# Nanobody recognition of a Rieske domain-containing protein

The target is a Rieske domain-containing protein from Ignavibacteria bacterium.

Target sequence: MSSVENFVKICKVSDLPERKGVRVEIEEHDLAIFKIGTEIFVISNICPHNHTSQMFNGHLNNYSISCPVHGWIFDLRTGKTLSNNSNIKTYEIKIEDDYLFVKLPKSYYKW

Starting nanobody, numbered sequentially along the chain: QVQLVESGGGLVQPGRSLRLSCAASGYDGIILRMAWYRQAPGKQRELVASIYLSGSADYADSVKGRFTISRDNGKNTVYLQMNSLKPEDTAVYYCNVFLTNYWGQGTQVTVSS

A model of the two together, with the target as the first chain:
């Protein structure tokens, strides 16, 4: 059974801090947003190693983000780990008129 | 622990004004977007207005031109100025850190002659 996905308007790109993660929670989705220059990346805020909601507080080095709890490192562009097969989910985005949209499954029981 | 404390609700006559306030505390990080929702009896909760960190705002069509949302980033406080109130504005108004499950307790606004 396939879910219906749609873009959700999140925030203004100009409001995002440079190279500092911002947490966004929408329904069951816990997200971390990173701005690097003109590029925006959205990943799960939940580290797959220990299921903590701390990726937005991770340490950024180029396009790599490390979980602050146990130091697992992921590529923001692909979600791939550097040392094992436990990847982190990445999310499709679009930017329109300085607004960031993220593609998420539509919830029929919430707004 | 995140707390949202709402105030300013009450009973007013049609055509009058109220100003709602909501102070947020304990939130870890930047609050990118704050929102006011409302829920009338027997209806679904609906977005009334939201405000971005920069002060830009979105409004429901039913309140455009009558309501103004604003925020004080130094206090993490959001306001809703409600002018030209109508009976259909009667609802419990909720403050929300947008796109989170952090909600205020709600404050009742009743517009009745």
């Amino acid at each position: 059974m396939s879910s219906v996905e749609n873009f959700v308007k999140i925030c203004k790109v100009s409001d995002l801090p440079e190279r500092k993660g911002v947490r966004v929670e929408i329904e069951e989705h816990d997200l971390a947003i990173f701005k690097i220059g003109t590029e925006i990346f959205v990943i799960s805020n939940i580290c797959p190693h220990n299921h903590t909601s701390q990726m937005f507080n991770g340490h950024l080095n180029n396009y790599s983000i490390s979980c602050p709890v146990h130091g697992w490192i992921f590529d923001l562009r692909t979600g791939k780990t550097l040392s094992n097969n436990s990847n982190i989910k990445t999310y499709e985005i679009k930017i329109e008129d300085d607004y960031l949209f993220v593609k998420l499954p539509k919830s029929y029981y919430k707004w | 622990q995140v707390q949202l404390v709402e105030s300013g609700g009450g009973l007013v006559q049609p055509g009058r004004s109220l100003r709602l306030s909501c102070a947020a505390s304990g939130y870890d990080g930047i609050i990118l977007r704050m929102a006011w929702y409302r829920q009338a009896p027997g209806k679904q909760r609906e977005l009334v207005a939201s405000i971005y960190l920069s002060g830009s705002a979105d409004y429901a069509d039913s309140v455009k031109g009558r309501f103004t949302i604003s925020r004080d980033n130094g206090k993490n406080t959001v306001y809703l100025q409600m002018n030209s109130l109508k009976p259909e504005d009667t609802a419990v108004y909720y403050c929300n850190v947008f796109l989170t499950n952090y909600w205020g307790q709600g404050t009742q606004v009743t517009v009745s002659s």

All structures and binding effects described here are computed predictions, not measurements.

## 1. L32->M + S56->L

L32->M + S56->L is predicted to impair binding relative to the starting design, which remains the reference. In CDR1, M32 keeps leucine's contacts with target C11, D15 and V22 but loses L16. In CDR2, L56 rests against target K12, where serine makes a hydrogen bond. Binder D28 gains a backbone hydrogen bond with target R23, while binder R33 loses its bond to the target K9 backbone. Neither mutation can be blamed separately.

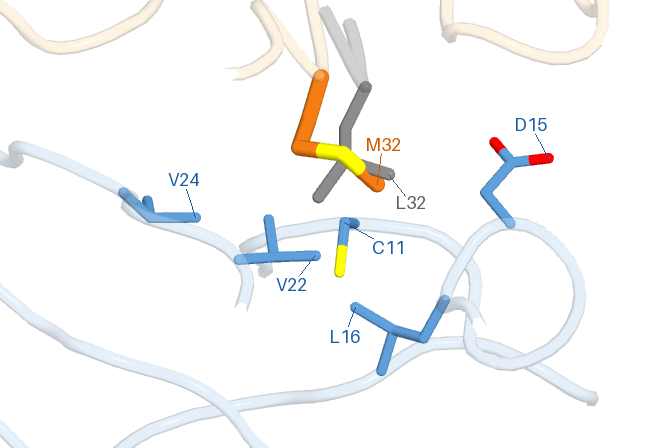
L32->M beside target C11, D15, L16 and V22, with the old side chain gray, the new one orange and target residues blue. Throughout, dashed lines are the polar contacts of just the one model drawn; only those that persist from model to model count as bonds in the text.

## 2. Y52->F + L53->A

Compared with the reference, Y52->F + L53->A is judged far worse in predicted binding. In the reference CDR2, Y52 lies against target C11, K12 and Y99, while L53 touches target D15 and makes a backbone hydrogen bond to it. The mutant gives up a hydroxyl and most of an aliphatic side chain, but cannot be placed reliably enough to show which matters.

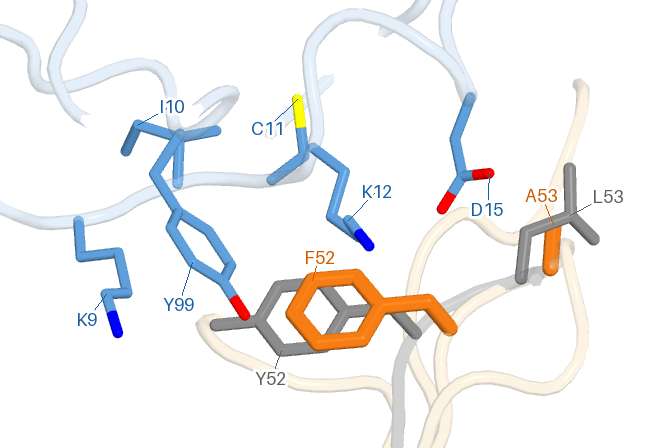
Y52->F + L53->A near target C11, K12, D15 and Y99.

## 3. Y52->F + L99->Q

The expected effect of Y52->F + L99->Q is to reduce binding. Besides removing the tyrosine hydroxyl, it puts a polar amide in place of the CDR3 leucine that touches target I26. No dependable binding geometry emerges, leaving the cause open.

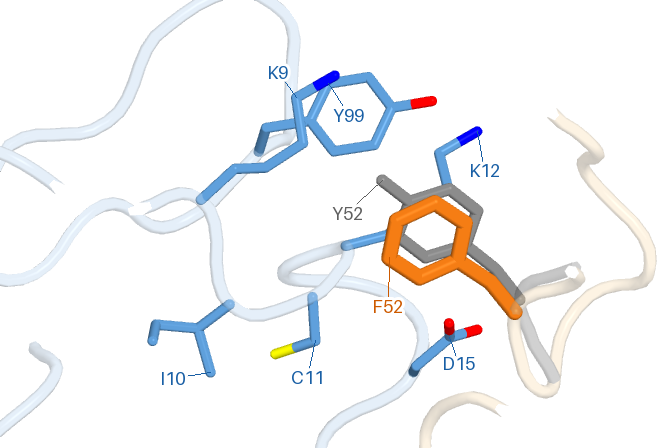
Y52->F near target C11, K12 and Y99.

## 4. Y102->L

If tested, Y102->L is expected to fall behind the reference. This CDR3 tyrosine only grazes target R23 and E25, and leucine makes no lasting contact. A long side chain with a polar tip may suit these charged neighbours better, though such faint contacts explain little.

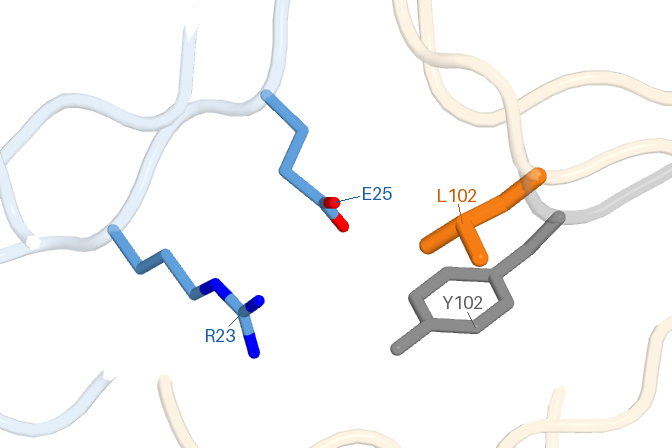
Y102->L with target R23 and E25.

## 5. G29->S

There is reason to expect that G29->S strengthens binding. The CDR1 glycine has no stable partner, whereas serine hydrogen-bonds to the backbone of target R23 and fits against R23 and F56. Neighbouring binder I30 also gains contact with target V22. A small hydroxyl-bearing side chain apparently fills unused space and anchors the loop. This mutant becomes the reference.

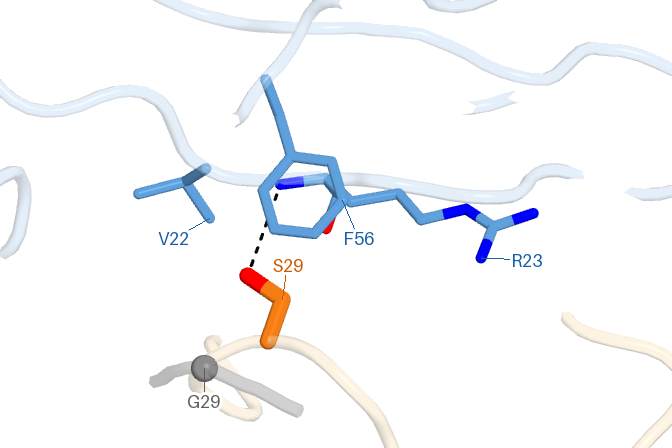
G29->S with target V22, R23 and F56.

## 6. Y52->R + L99->S

Y52->R + L99->S merits attention because it severely impairs modelled binding. In the reference, binder Y52 covers target C11, K12 and Y99, while binder L99 touches target I26 and shares a backbone hydrogen bond with E27. Both side chains become more polar, and the mutant's position on the target is uncertain.

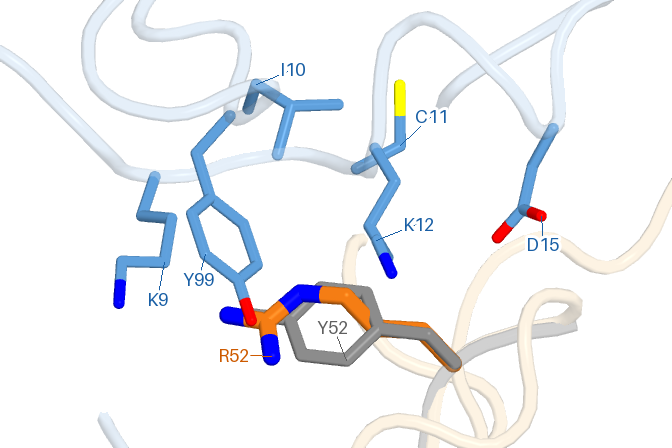
Y52->R, laid onto the reference pose, near target K9, C11, K12 and Y99.

## 7. Y52->R

Assessed alone against the reference, Y52->R is predicted to bind far worse. Again no reliable complex emerges, so this mutation suffices for a large loss even with binder L99 intact. Arginine probably fails because it replaces a flat aromatic surface with a positive charge near target K9 and K12.

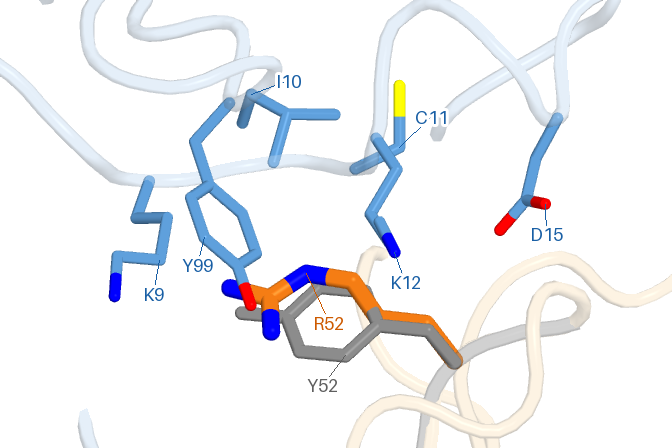
Y52->R, superimposed on the reference pose, beside target K9, C11, K12 and Y99.

## 8. Y52->F + L53->A

The computed effect of Y52->F + L53->A, now in the presence of binder S29, is to reduce binding sharply. This time the contacts can be read. Binder F52 keeps target C11 and Y99 but loses K12, and binder A53 still touches target D15 but lacks the backbone hydrogen bond. Since alanine has the same backbone groups as leucine, that loss suggests a shift of the loop.

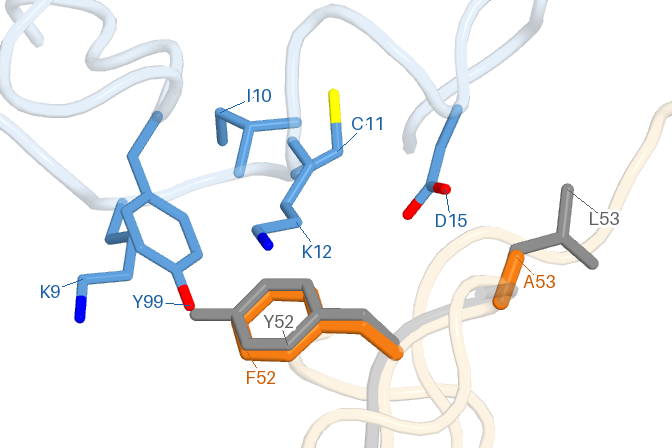
Y52->F + L53->A with target C11, K12, D15 and Y99.

## 9. Y52->F + S56->D

In a test, Y52->F + S56->D is expected to come out about level with the reference. Binder F52 again keeps target C11 and Y99, here exchanging K12 for K9. Binder D56 replaces serine's hydrogen bond to target K12 with a salt bridge and adds a hydrogen bond to target Y99. Either phenylalanine costs little or aspartate compensates for it. Neither mutation is retained.

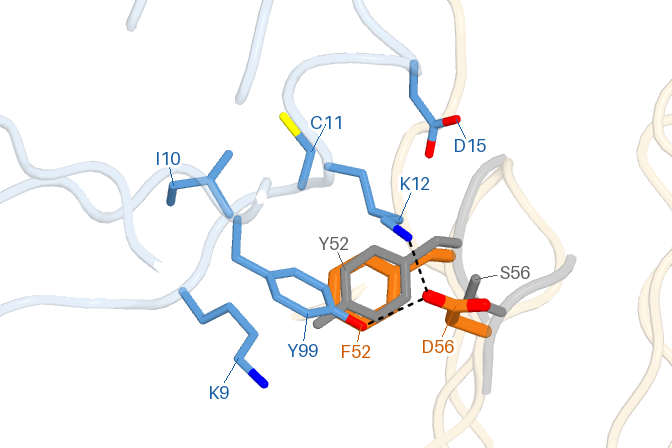
Y52->F + S56->D with target K9, C11, K12 and Y99.

## 10. D58->R

There are grounds to expect that D58->R makes binding much weaker. The CDR2 aspartate has no persistent contact in the reference. Arginine reaches target Y99 with a hydrogen bond but brings its positive charge close to target K9, and binder R33 loses its bond to the K9 backbone. Repulsion and the lost bond plausibly outweigh the gain.

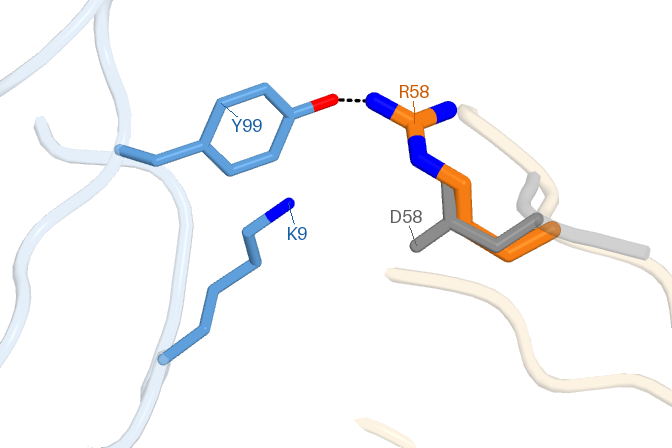
D58->R with target K9 and Y99.

## 11. L32->R

L32->R is instructive because it is predicted to impair binding greatly. Leucine sits on a nonpolar patch formed by target C11, L16 and V22. The mutant yields no trustworthy arrangement, but a likely difficulty is the cost of burying a long, charged side chain there.

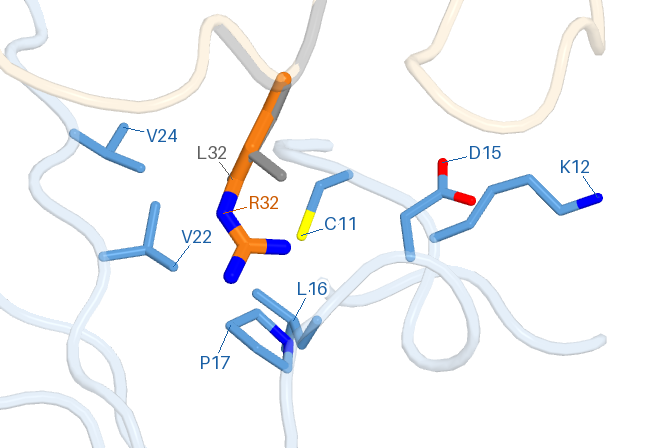
L32->R, laid onto the reference pose, near target C11, D15, L16 and V22.

## 12. S29->Y

Set against the reference, S29->Y has far worse computed binding. Tyrosine still touches target R23 and F56 and adds a hydrogen bond to E25, but forfeits serine's bond to the R23 backbone. Binder D28 also loses its salt bridge to target R23 and its contact with F56, and binder L32 parts from target L16. The bulky ring seems to displace CDR1.

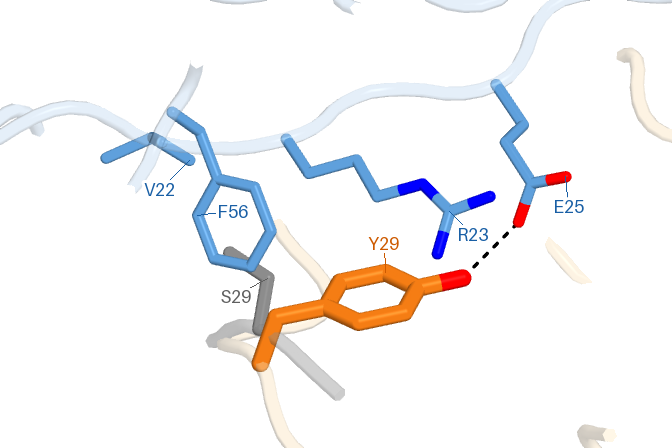
S29->Y with target R23, E25 and F56.

## 13. L99->G + N101->R

What L99->G + N101->R does to predicted binding is improve it. Binder G99 gives up leucine's packing against target I26 but preserves the backbone hydrogen bond with E27. Binder R101 forms a salt bridge with target E25, where asparagine has no regular partner. A positive charge plausibly suits this acidic stretch, although glycine's flexibility may also contribute. Both mutations enter the reference.

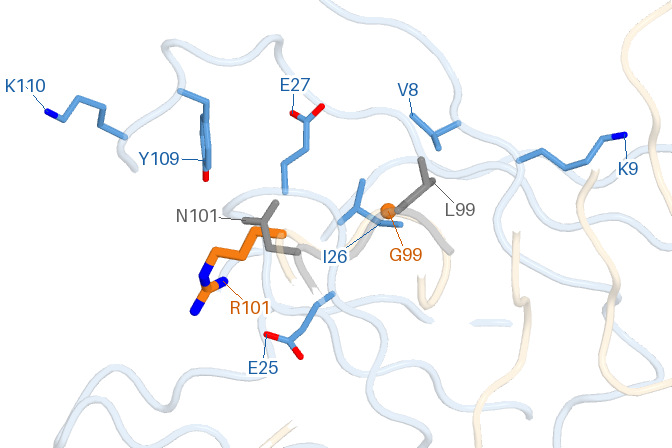
L99->G + N101->R with target E25, I26 and E27.

## 14. S54->V

If tested, S54->V is expected to trail the reference. This CDR2 serine holds target D15 through both side-chain and backbone hydrogen bonds. Valine, branched and lacking a hydroxyl, makes neither and scarcely reaches D15. A new hydrogen bond from binder Y27 to target E25 appears insufficient to compensate.

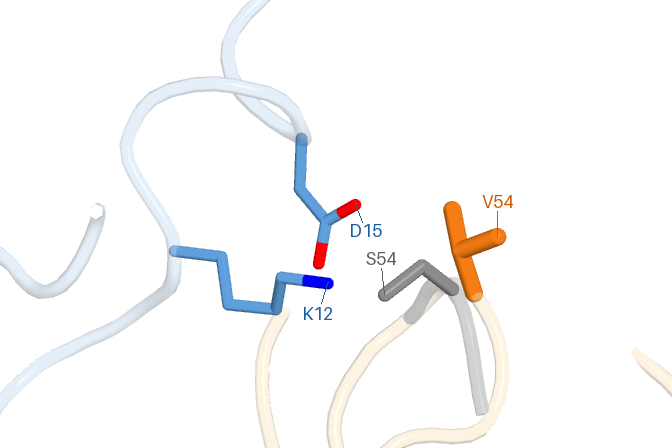
S54->V with target K12 and D15.

## 15. G55->P + S56->G

There is reason to expect that G55->P + S56->G makes binding stronger. Binder P55 gains a backbone hydrogen bond to target K12, where glycine has no lasting contact, while G56 loses serine's bond and only brushes that lysine. Binder S54 now also bonds to K12, and binder Y52 reaches target K9. Farther away, binder R101 trades its salt bridge with target E25 for packing against E28.

Rigid proline followed by flexible glycine may stabilize a turn that presents CDR2 well, but their contributions are not separated. Both are carried forward.

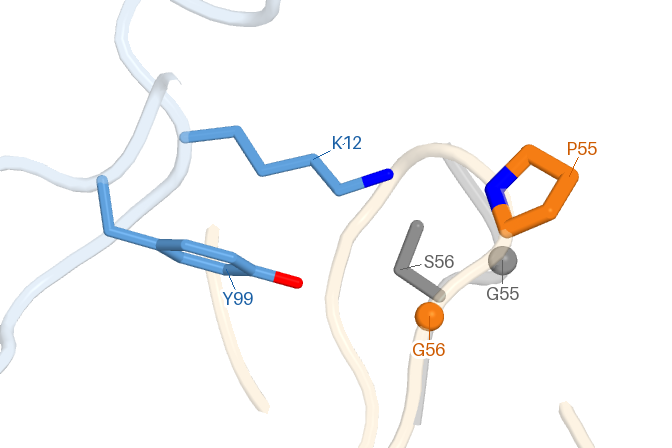
G55->P + S56->G with target K12 and Y99.

## 16. D58->E + T100->S

Compared with the reference, D58->E + T100->S is judged roughly equivalent in modelled binding. Binder D58 by now forms a salt bridge with target K9, which glutamate preserves. Binder S100, lacking threonine's methyl group, has only a marginal contact with target E25 where threonine packs against it. These conservative mutations appear tolerated together but are not kept.

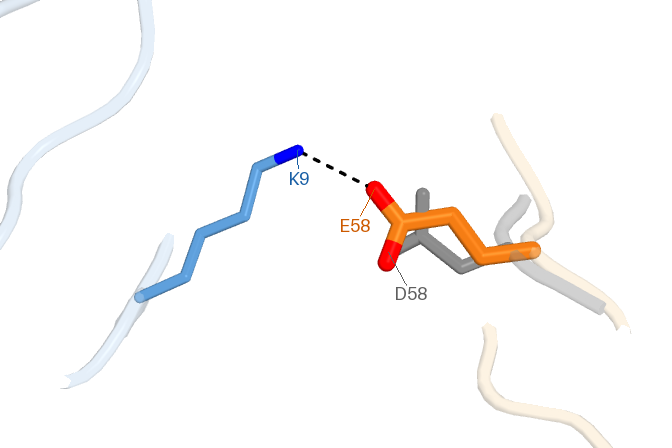
D58->E with target K9.

## 17. F98->D

The predicted effect of F98->D is to reduce binding greatly. The CDR3 phenylalanine lies against target I26, whereas aspartate meets V24. Binder Y27 and T100 gain hydrogen bonds to the target backbone at R23 and E25, respectively, but binder R33 loses its bond to target K9 and binder R101 leaves target E28. Putting a carboxylate on a nonpolar surface probably costs more than the new bonds return.

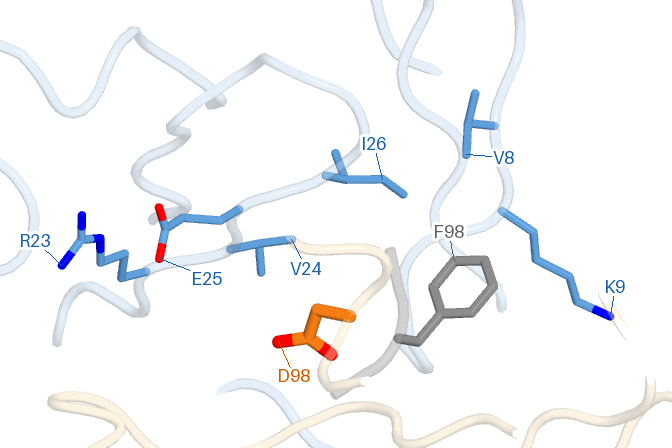
F98->D with target K9, R23, V24, E25 and I26.

## The resulting design

The best design is mutant 15, which carries G29->S + G55->P + S56->G + L99->G + N101->R. It is predicted to bind far better than the starting nanobody, and its interface is modelled with confidence.

Final sequence: QVQLVESGGGLVQPGRSLRLSCAASGYDSIILRMAWYRQAPGKQRELVASIYLSPGADYADSVKGRFTISRDNGKNTVYLQMNSLKPEDTAVYYCNVFGTRYWGQGTQVTVSS

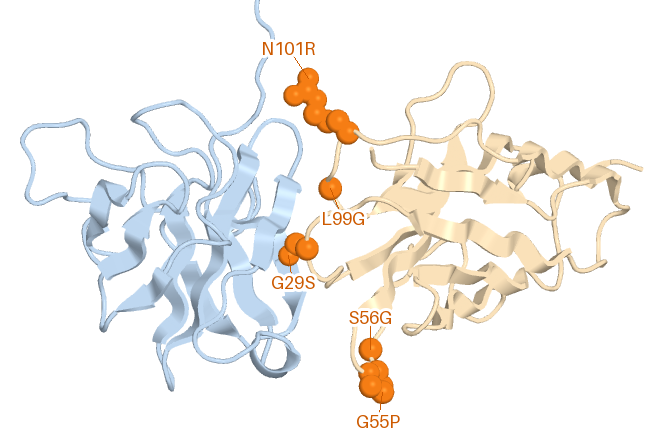
The whole final complex, with the target pale blue, the binder pale orange and side chains that differ from the start as orange spheres.

## What the predictions favor

In CDR1, the predictions favor a small hydrogen-bonding residue at 29, facing the target R23 backbone, and leucine at 32, over target C11 and V22. Alongside them, binder D28 pairs with target R23 and binder R33 bonds to the target K9 backbone.

In CDR2, they favor an aromatic ring at 52 against target C11 and Y99, leucine at 53 and serine at 54 beside target D15, the proline-glycine pair at 55 and 56, and an acid at 58 opposite target K9.

In CDR3, they favor F98 against target I26, Y102 beside target E25, and G99 together with R101 along the target's acidic stretch.

They disfavor arginine at binder positions 32, 52 and 58, aspartate at 98, a bulky ring at 29 and valine at 54. An added hydrogen bond is a poor bargain when it comes with mismatched charge or disturbs neighbouring contacts.